Reshaping a minibinder for an Smr domain-containing protein

The target is an Smr domain-containing protein from the Bacteroidota/Chlorobiota group.

Target sequence: MLRRPTLTDDGRAVTLDLHGARIAEAEHLARRAAQEASGAGRSTLRIVHGASTTDWDGGNRTVKTALLDLLDSGALDAWVASEHLTEGAMLLGLSASGAPDRRRLTIGDL

Starting minibinder sequence: DKFVKGFRELFVDKGNVKEAKEFAKELEELLKKNGVSKVDIERVMHLLKKAIEMIKTGKVDEIAMLRAAKKILAILRKYGVKPRFDSDEDQ

Computed backbone of the complex, before any changes:
């Protein structure tokens, strides 16, 4: 069974689940989700990427390490004000820039 | 402040891969010794790996190095960890 990325939006918090994403797709979806969730007035974006993967020991690049590189490069700074990392997910505090949009985001908006 | 200066001197001014790797290993040991969480250690070591890769490739970006140093410093301050640089031996 093939997993595909999903997005849920409850009007305050957006969760992007990247299981099944290739690295390039994950980078794209993460950037777009940060932009769209911030623009829709959401408070947080939670990106689920899975646990126990690291490249410190010279391992292959993964979705997790690609997202860390994206975050650490400053590419998300326009939309992300704070970060909290766990083993399998990152919780991003979004920059407030307007009133919350009533329309709920879906994966198709990315 | 002094951490960021020492980091810049080691990773940007000198840019010696062997010395940078030695610093990274010493910092990892210091973090473990001081009870720093697994997630925070992994974060620091990943930042150091990227900084060392910049040195190895010769594509050193000072802004990226400064950004990495500041992120590492924030974690060090959270735990009160203070690494030494070789230039600090007179202390």
């Amino acid at each position: 069974m093939l997993r595909r990325p999903t997005l849920t939006d409850d009007g305050r918090a957006v969760t992007l689940d990247l299981h099944g994403a290739r690295i390039a797709e994950a980078e794209h979806l993460a950037r777009r989700a940060a932009q769209e969730a911030s623009g829709a007035g959401r408070s947080t974006l939670r990106i689920v990427h899975g646990a126990s993967t690291t490249d410190w020991d010279g391992g292959n690049r993964t979705v997790k390490t690609a997202l860390l590189d994206l975050l650490d490069s400053g590419a998300l700074d326009a939309w992300v004000a704070s970060e909290h990392l766990t083993e399998g997910a990152m919780l991003l505090g979004l920059s407030a820039s307007g009133a919350p949009d009533r329309r709920r985001l879906t994966i198709g908006d990315l | 402040d002094k951490f960021v200066k020492g980091f810049r001197e080691l990773f940007v001014d000198k840019g010696n891969v062997k010395e940078a790797k030695e610093f990274a290993k010493e910092l990892e040991e210091l973090l473990k010794k001081n009870g720093v969480s697994k997630v925070d250690i992994e974060r620091v070591m990943h930042l150091l790996k990227k900084a060392i890769e910049m040195i190895k490739t010769g594509k050193v970006d000072e802004i990226a190095m400064l950004r990495a140093a500041k992120k590492i410093l924030a974690i060090l301050r959270k735990y009160g960890v203070k690494p030494r640089f070789d230039s600090d031996e007179d202390q």

All structures and binding effects described here are computed predictions, and none has been measured.

The first variant combines M45F and K71F, and the predicted effect on binding is strongly negative. In the parent sequence, meaning the best design so far, binder Met45 in helix 3 rests against target Trp56, while binder Lys71 in helix 4 forms salt bridges with target Asp72 and Glu83. With the phenylalanines, no reliable complex emerges. A rigid ring may fit poorly in place of flexible methionine, and it cannot supply lysine's charge, so either substitution could be responsible. Neither is kept.

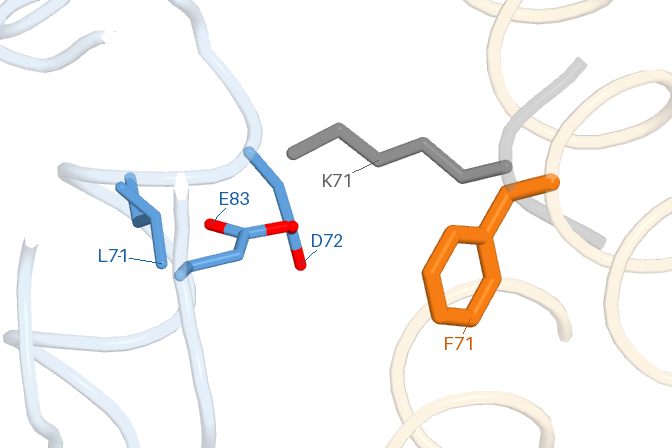
K71F near target Leu71, Asp72 and Glu83, with the old side chain in gray, the new one in orange and target residues in blue. In every panel, a dashed line is a polar contact in that particular model; the text follows the consensus of the predictions, so the two can differ.

For this binder, R67H is predicted to hinder binding. Binder Arg67, in helix 4, hydrogen-bonds to the backbone of target Leu71 and Asp72, lies against Asp72 and Ser73, and pairs with Asp77. The histidine variant cannot be placed on the target with confidence. Histidine is shorter and mostly uncharged, so it probably cannot span that network. Arg67 stays.

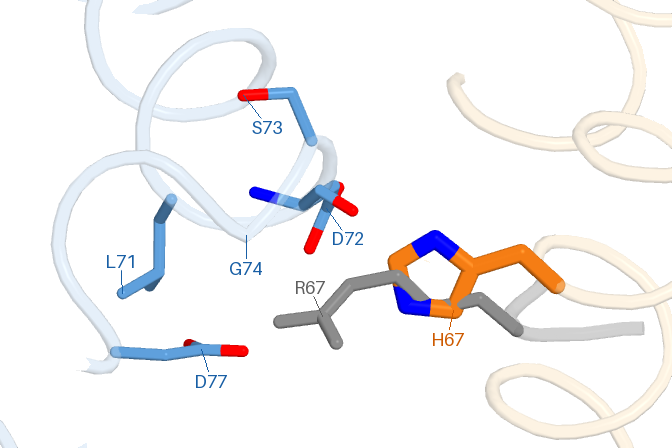
R67H beside target Leu71, Asp72, Ser73, Gly74 and Asp77.

The computed affinity of the variant with R43K and R67K comes out far behind the parent sequence. Binder Arg43, in helix 3, bridges target Asp72 and Glu83 and leans on Leu85. The lysines preserve the charge here and at binder position 67, yet the binding mode becomes uncertain. This suggests that arginine's reach and broad hydrogen-bonding tip matter at one or both sites, and the arginines remain.

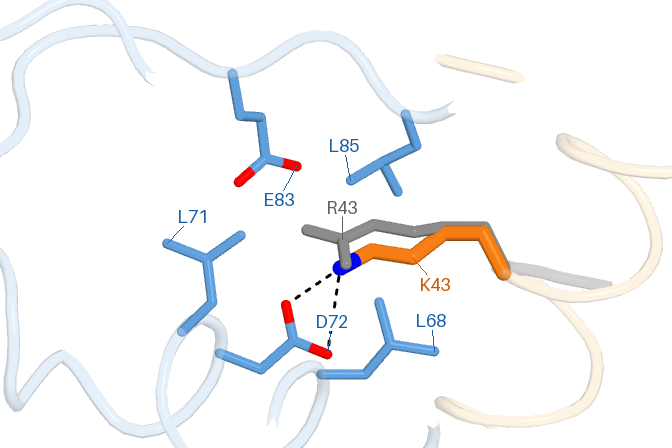
R43K among target Leu68, Leu71, Asp72, Glu83 and Leu85.

With M45T and R67N, modelled target engagement is greatly reduced. The complex is too poorly defined to show new contacts, but both side chains are shorter. Threonine may fall short of target Trp56, and neutral asparagine cannot form a salt bridge with target Asp77. Their separate costs are unknown, and the pair is dropped.

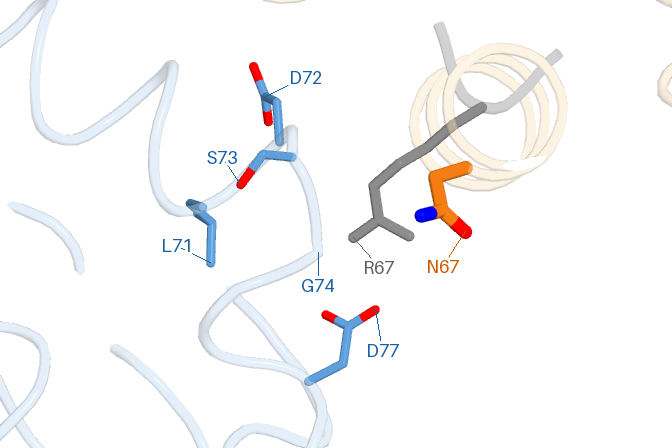
R67N alongside target Leu71, Asp72, Ser73 and Asp77.

Carrying R43F and K49L, the binder is expected to bind far worse than the parent sequence. Binder Lys49, in helix 3, only grazes target Trp56, whereas binder Arg43 sits against acidic side chains whose charge phenylalanine cannot balance. Position 43 is therefore the likelier cause, though the variant yields no dependable structure and does not separate the substitutions. Both are discarded.

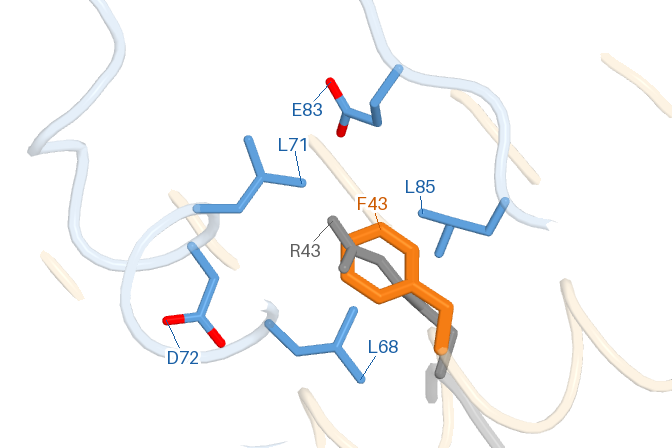
R43F with target Leu68, Asp72, Glu83 and Leu85.

Given K38R and L47F, the binder is predicted to bind less readily. In the parent's helix 3, Lys38 pairs with target Glu87 and Leu47 touches target Asp72. Where the replacements would sit is unclear. Arginine retains the charge, so crowding of target Asp72 by phenylalanine is a plausible but unproven cause. The parent sequence stands.

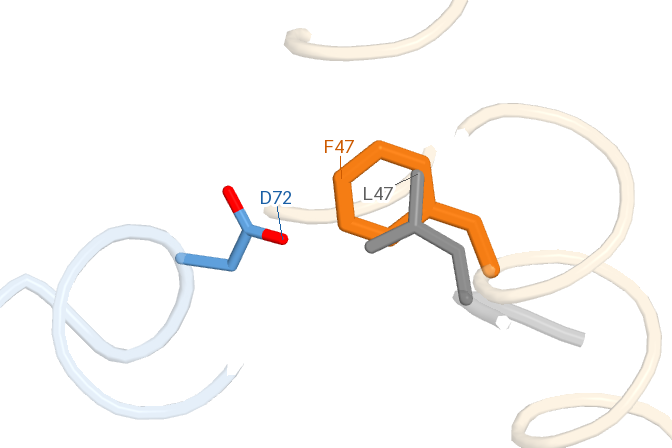
L47F next to target Asp72.

The predicted effect of R43Q on binding is negative. Glutamine can donate hydrogen bonds, but it is neutral and shorter than arginine, and this variant finds no convincing position on the target. Because the substitution comes alone, it ties the loss to binder Arg43, most likely through the salt bridges with target Asp72 and Glu83. It is not kept.

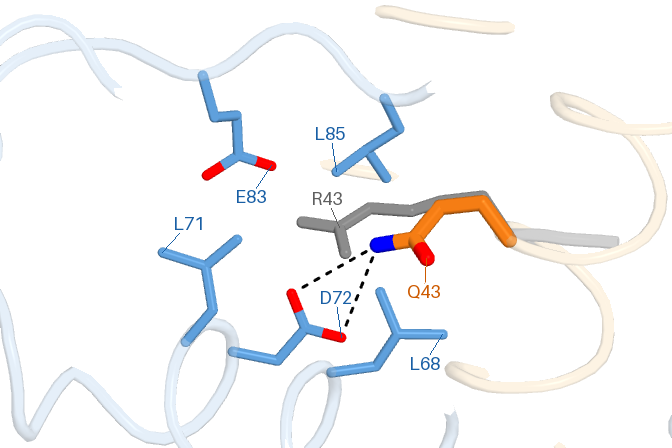
R43Q near target Leu68, Asp72, Glu83 and Leu85.

For this binder, H46Y is predicted to help binding greatly. Binder His46, in helix 3, touches target Thr65 and hydrogen-bonds to Asp69. Tyrosine preserves those interactions and also reaches target Trp56 and Leu68, so its larger ring appears to cover more hydrophobic surface while still serving a polar partner. Nearby, binder Glu42 settles against target Trp56 and binder Lys49 hydrogen-bonds to that residue's backbone, although binder Leu47 loses touch with target Asp72. This variant becomes the parent sequence.

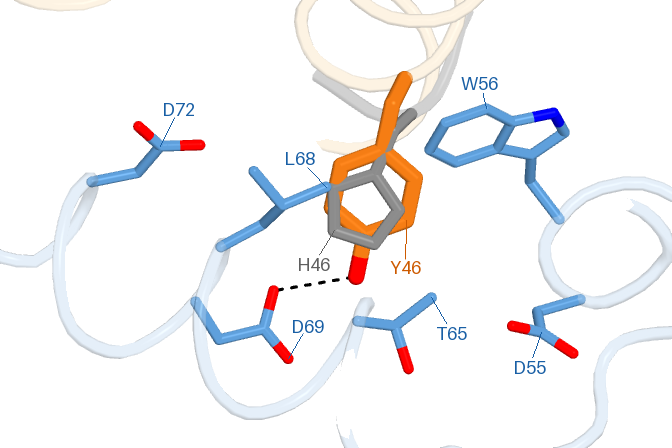
H46Y among target Trp56, Thr65, Leu68 and Asp69.

Set against that new parent, the computed affinity of the variant with R8V and D88L comes out about even. Binder position 8 lies in helix 1 and position 88 in a loop, and neither holds a lasting contact with the target before or after. That probably explains why trading their charges for hydrophobic side chains matters so little. Neither substitution is carried forward.

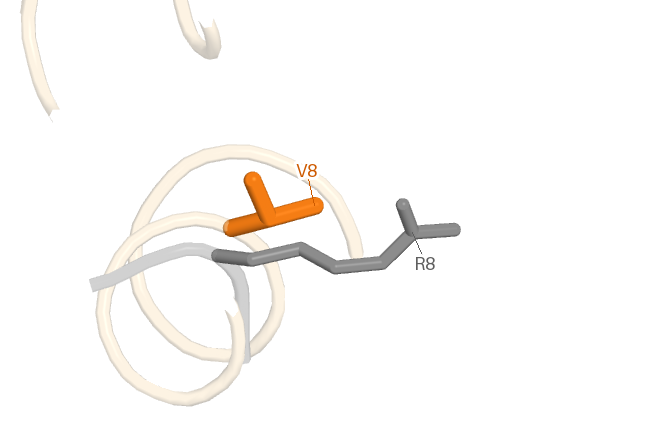
R8V, with no target residue close enough to be drawn.

R43E sharply reduces modelled target engagement. In the current parent, binder Arg43 lies against target Leu68 and Leu85 while pairing with Asp72 and Glu83. Glutamate would bring a negative charge to those same acids, and repulsion is a likely reason that no clear binding mode survives. The arginine is retained.

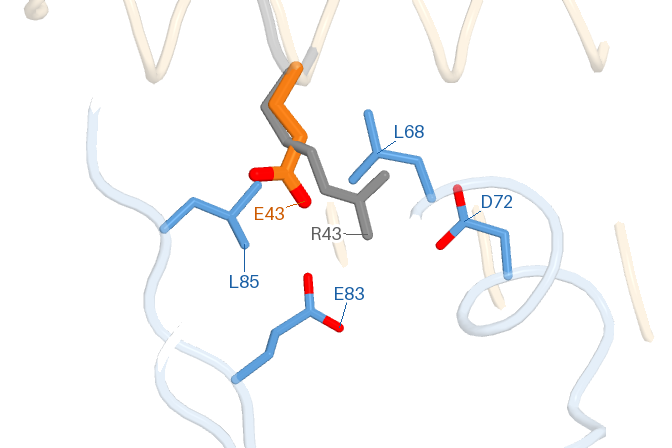
R43E laid onto the parent's pose, near target Leu68, Asp72, Glu83 and Leu85.

Carrying E28R, the binder is expected to bind much like the parent sequence. Binder Glu28, in helix 2, has no persistent partner on the target, and arginine only brushes target Trp56. Binder Met45 and Lys49 gain packing against that tryptophan, while binder Glu42 and Tyr46 lose theirs and Lys49 gives up its hydrogen bond to the backbone. The exchanges seem to cancel, and Glu28 stays.

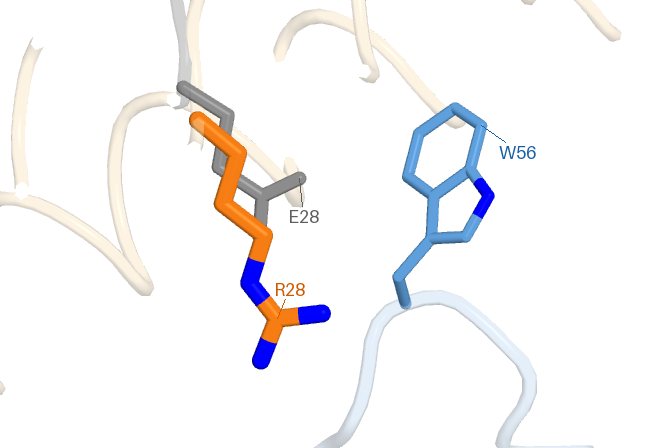
E28R beside target Trp56.

With P83A, the binder is predicted to bind about as before. Binder Pro83 sits in a loop, and neither it nor alanine engages the target consistently. Removing a proline generally frees the backbone, but any added flexibility here seems unimportant to the interface. The parent sequence is unchanged.

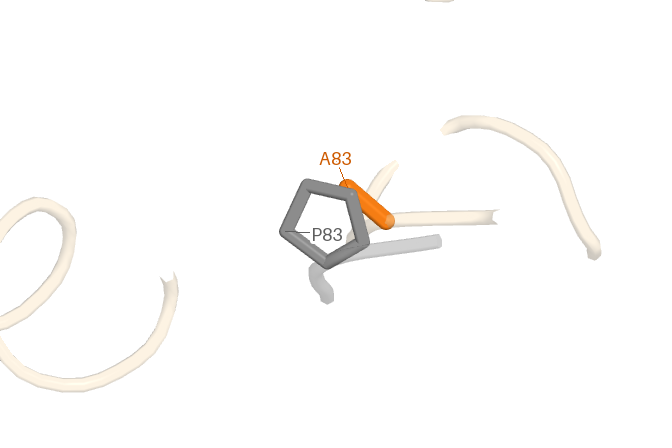
P83A, with no target residue near enough to appear.

The combined effect of E42Y and K71L on predicted binding is positive. Binder Glu42, in helix 3, rests on target Trp56, whereas tyrosine spreads across target Asp55, Trp56, Lys64 and Leu68. The binder's new Leu71 touches target Asp72 but forfeits lysine's salt bridges with Asp72 and Glu83. Elsewhere, target Trp56 gains a hydrogen bond from binder Glu28 and packing from binder Met45, and binder Leu47 returns to target Asp72. The tyrosine's broader coverage may outweigh the lost charge pairing, though this variant cannot apportion the credit. Both substitutions enter the parent sequence.

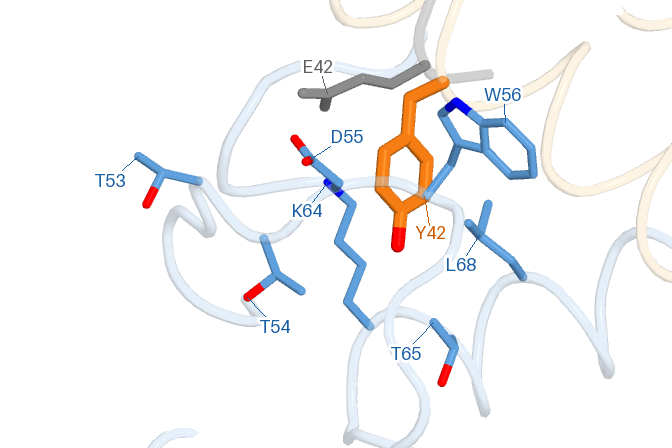
E42Y among target Asp55, Trp56, Lys64, Thr65 and Leu68.

For this binder, Y46E is predicted to hinder binding severely. Binder Tyr46 lies against target Thr65, Leu68 and Asp69 and hydrogen-bonds to the aspartate. With glutamate, the proteins have no trustworthy arrangement together. Losing the ring probably uncovers the leucine, while the new charge would repel the aspartate. Tyr46 is kept.

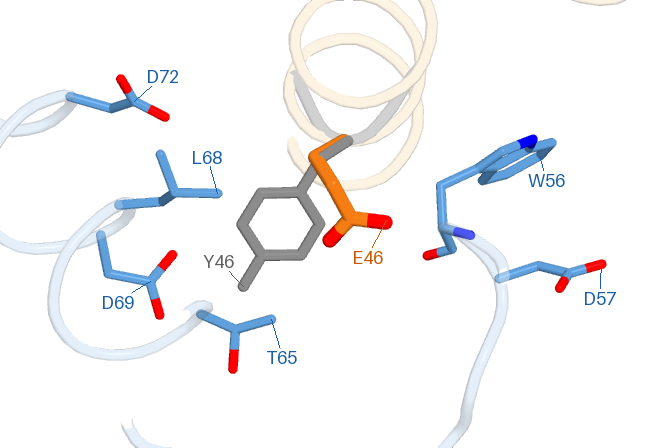
Y46E laid onto the parent's pose, near target Trp56, Thr65, Leu68 and Asp69.

The computed affinity of the Y42N variant falls far behind the parent sequence. Binder Asn42 touches and hydrogen-bonds to target Trp56, but lacks tyrosine's contacts with target Asp55, Lys64 and Leu68. Hydrogen bonds from binder Glu28 to target Trp56 and from binder Lys49 to the backbone of target Gly58 also disappear. A small polar group apparently cannot replace the ring's broad surface, so Tyr42 remains.

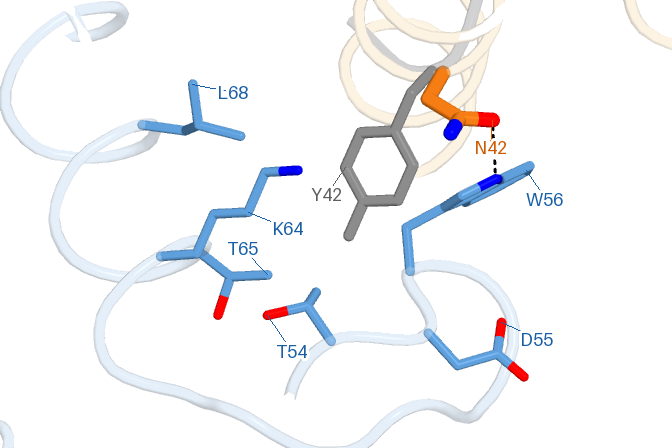
Y42N with target Asp55, Trp56, Lys64 and Leu68.

When R43K and R67K are applied to the current parent sequence, modelled target engagement is greatly reduced. The parent's Arg43 still pairs with target Asp72 and Glu83, and its Arg67 with target Asp77, and the lysine version again cannot be positioned reliably. The added tyrosines do not seem to make this arginine pair dispensable, and the variant is set aside.

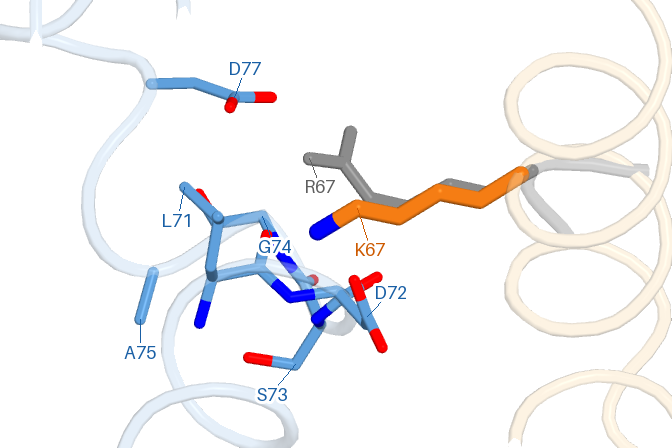
R67K laid onto the parent's pose, near target Leu71, Asp72, Ser73 and Asp77.

Carrying E29K and L71K, the binder is expected to bind better than the parent sequence. Restoring binder Lys71 replaces simple packing on target Asp72 with salt bridges to Asp72 and Glu83. Binder position 29, in helix 2, makes no stable target contact with either side chain. Target Leu68 now meets binder Arg43 instead of Tyr42, while binder Tyr46 and Leu47 lose packing on target Asp69 and Asp72, respectively. The recovered salt bridges are the likeliest explanation, although E29K could add longer-range attraction to this acidic site. Both substitutions are carried forward.

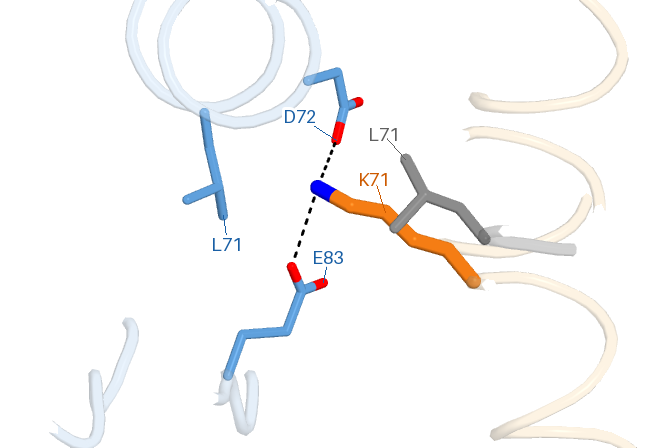
The binder's L71K beside target Leu71, Asp72 and Glu83.

Given R43K and Y46K, the binder is predicted to bind far less readily. The pair removes the arginine that bridges target Asp72 and Glu83, along with the ring that covers target Thr65 and Leu68, and no well-defined complex results. Either loss could contribute, but extra positive charge apparently does not make up for side-chain shape. Neither substitution is kept.

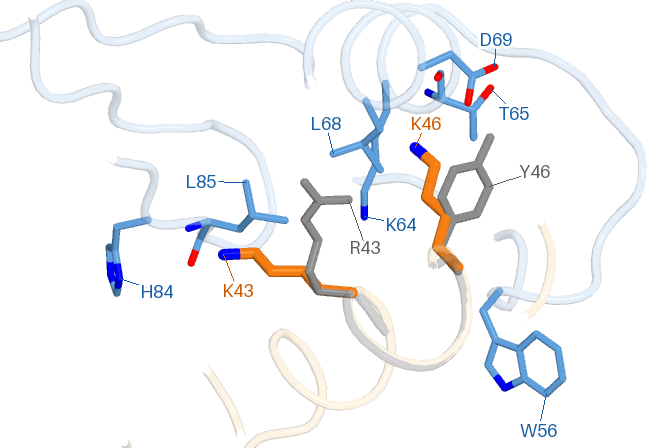
R43K and Y46K laid onto the parent's pose, near target Trp56, Thr65, Leu68, Asp69 and Leu85.

The best design overall carries E29K, E42Y and H46Y, with binder position 71 back at its original lysine. It is predicted to bind far better than the starting design, and its interface is modelled with confidence.

Final sequence: DKFVKGFRELFVDKGNVKEAKEFAKELEKLLKKNGVSKVDIYRVMYLLKKAIEMIKTGKVDEIAMLRAAKKILAILRKYGVKPRFDSDEDQ

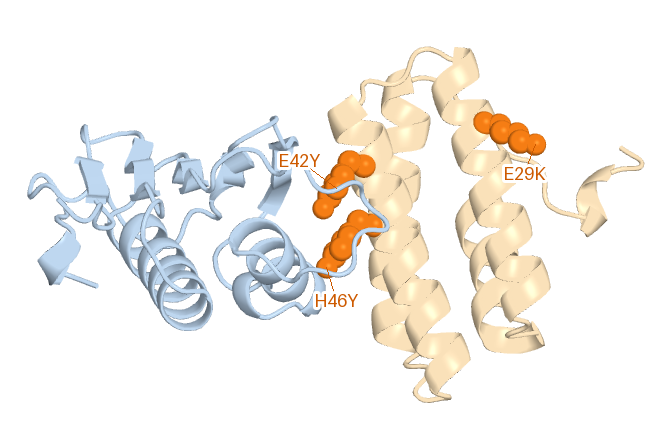
The whole final complex, with the target in pale blue, the binder in pale orange and side chains that differ from the start as orange spheres.

Against this target, the predictions favor positive side chains on binder helices 3 and 4, each facing acidic partners. Binder Arg43 and Lys71 share target Asp72 and Glu83, binder Arg67 joins target Asp77 and the nearby backbone, and binder Lys50, which is never varied, pairs with target Asp69. Arginine is preferred at positions 43 and 67, where every variant that replaces it fares worse. Lysine looks preferable at position 71, although that position never changes alone.

The predictions also favor tyrosine at binder positions 42 and 46. The former covers target Asp55, Trp56 and Lys64, and the latter covers target Thr65 and Leu68 while hydrogen-bonding to Asp69. Around them, binder Glu28, Met45 and Lys49 meet target Trp56, and binder Val39 lies along target Leu85, Thr86 and Glu87, though their individual value is less certain. The changes to avoid are acids at binder positions 43 and 46, a small polar residue at 42, shorter neutral residues at 43 or 67, and swapping both arginines for lysine on the assumption that charge alone is enough.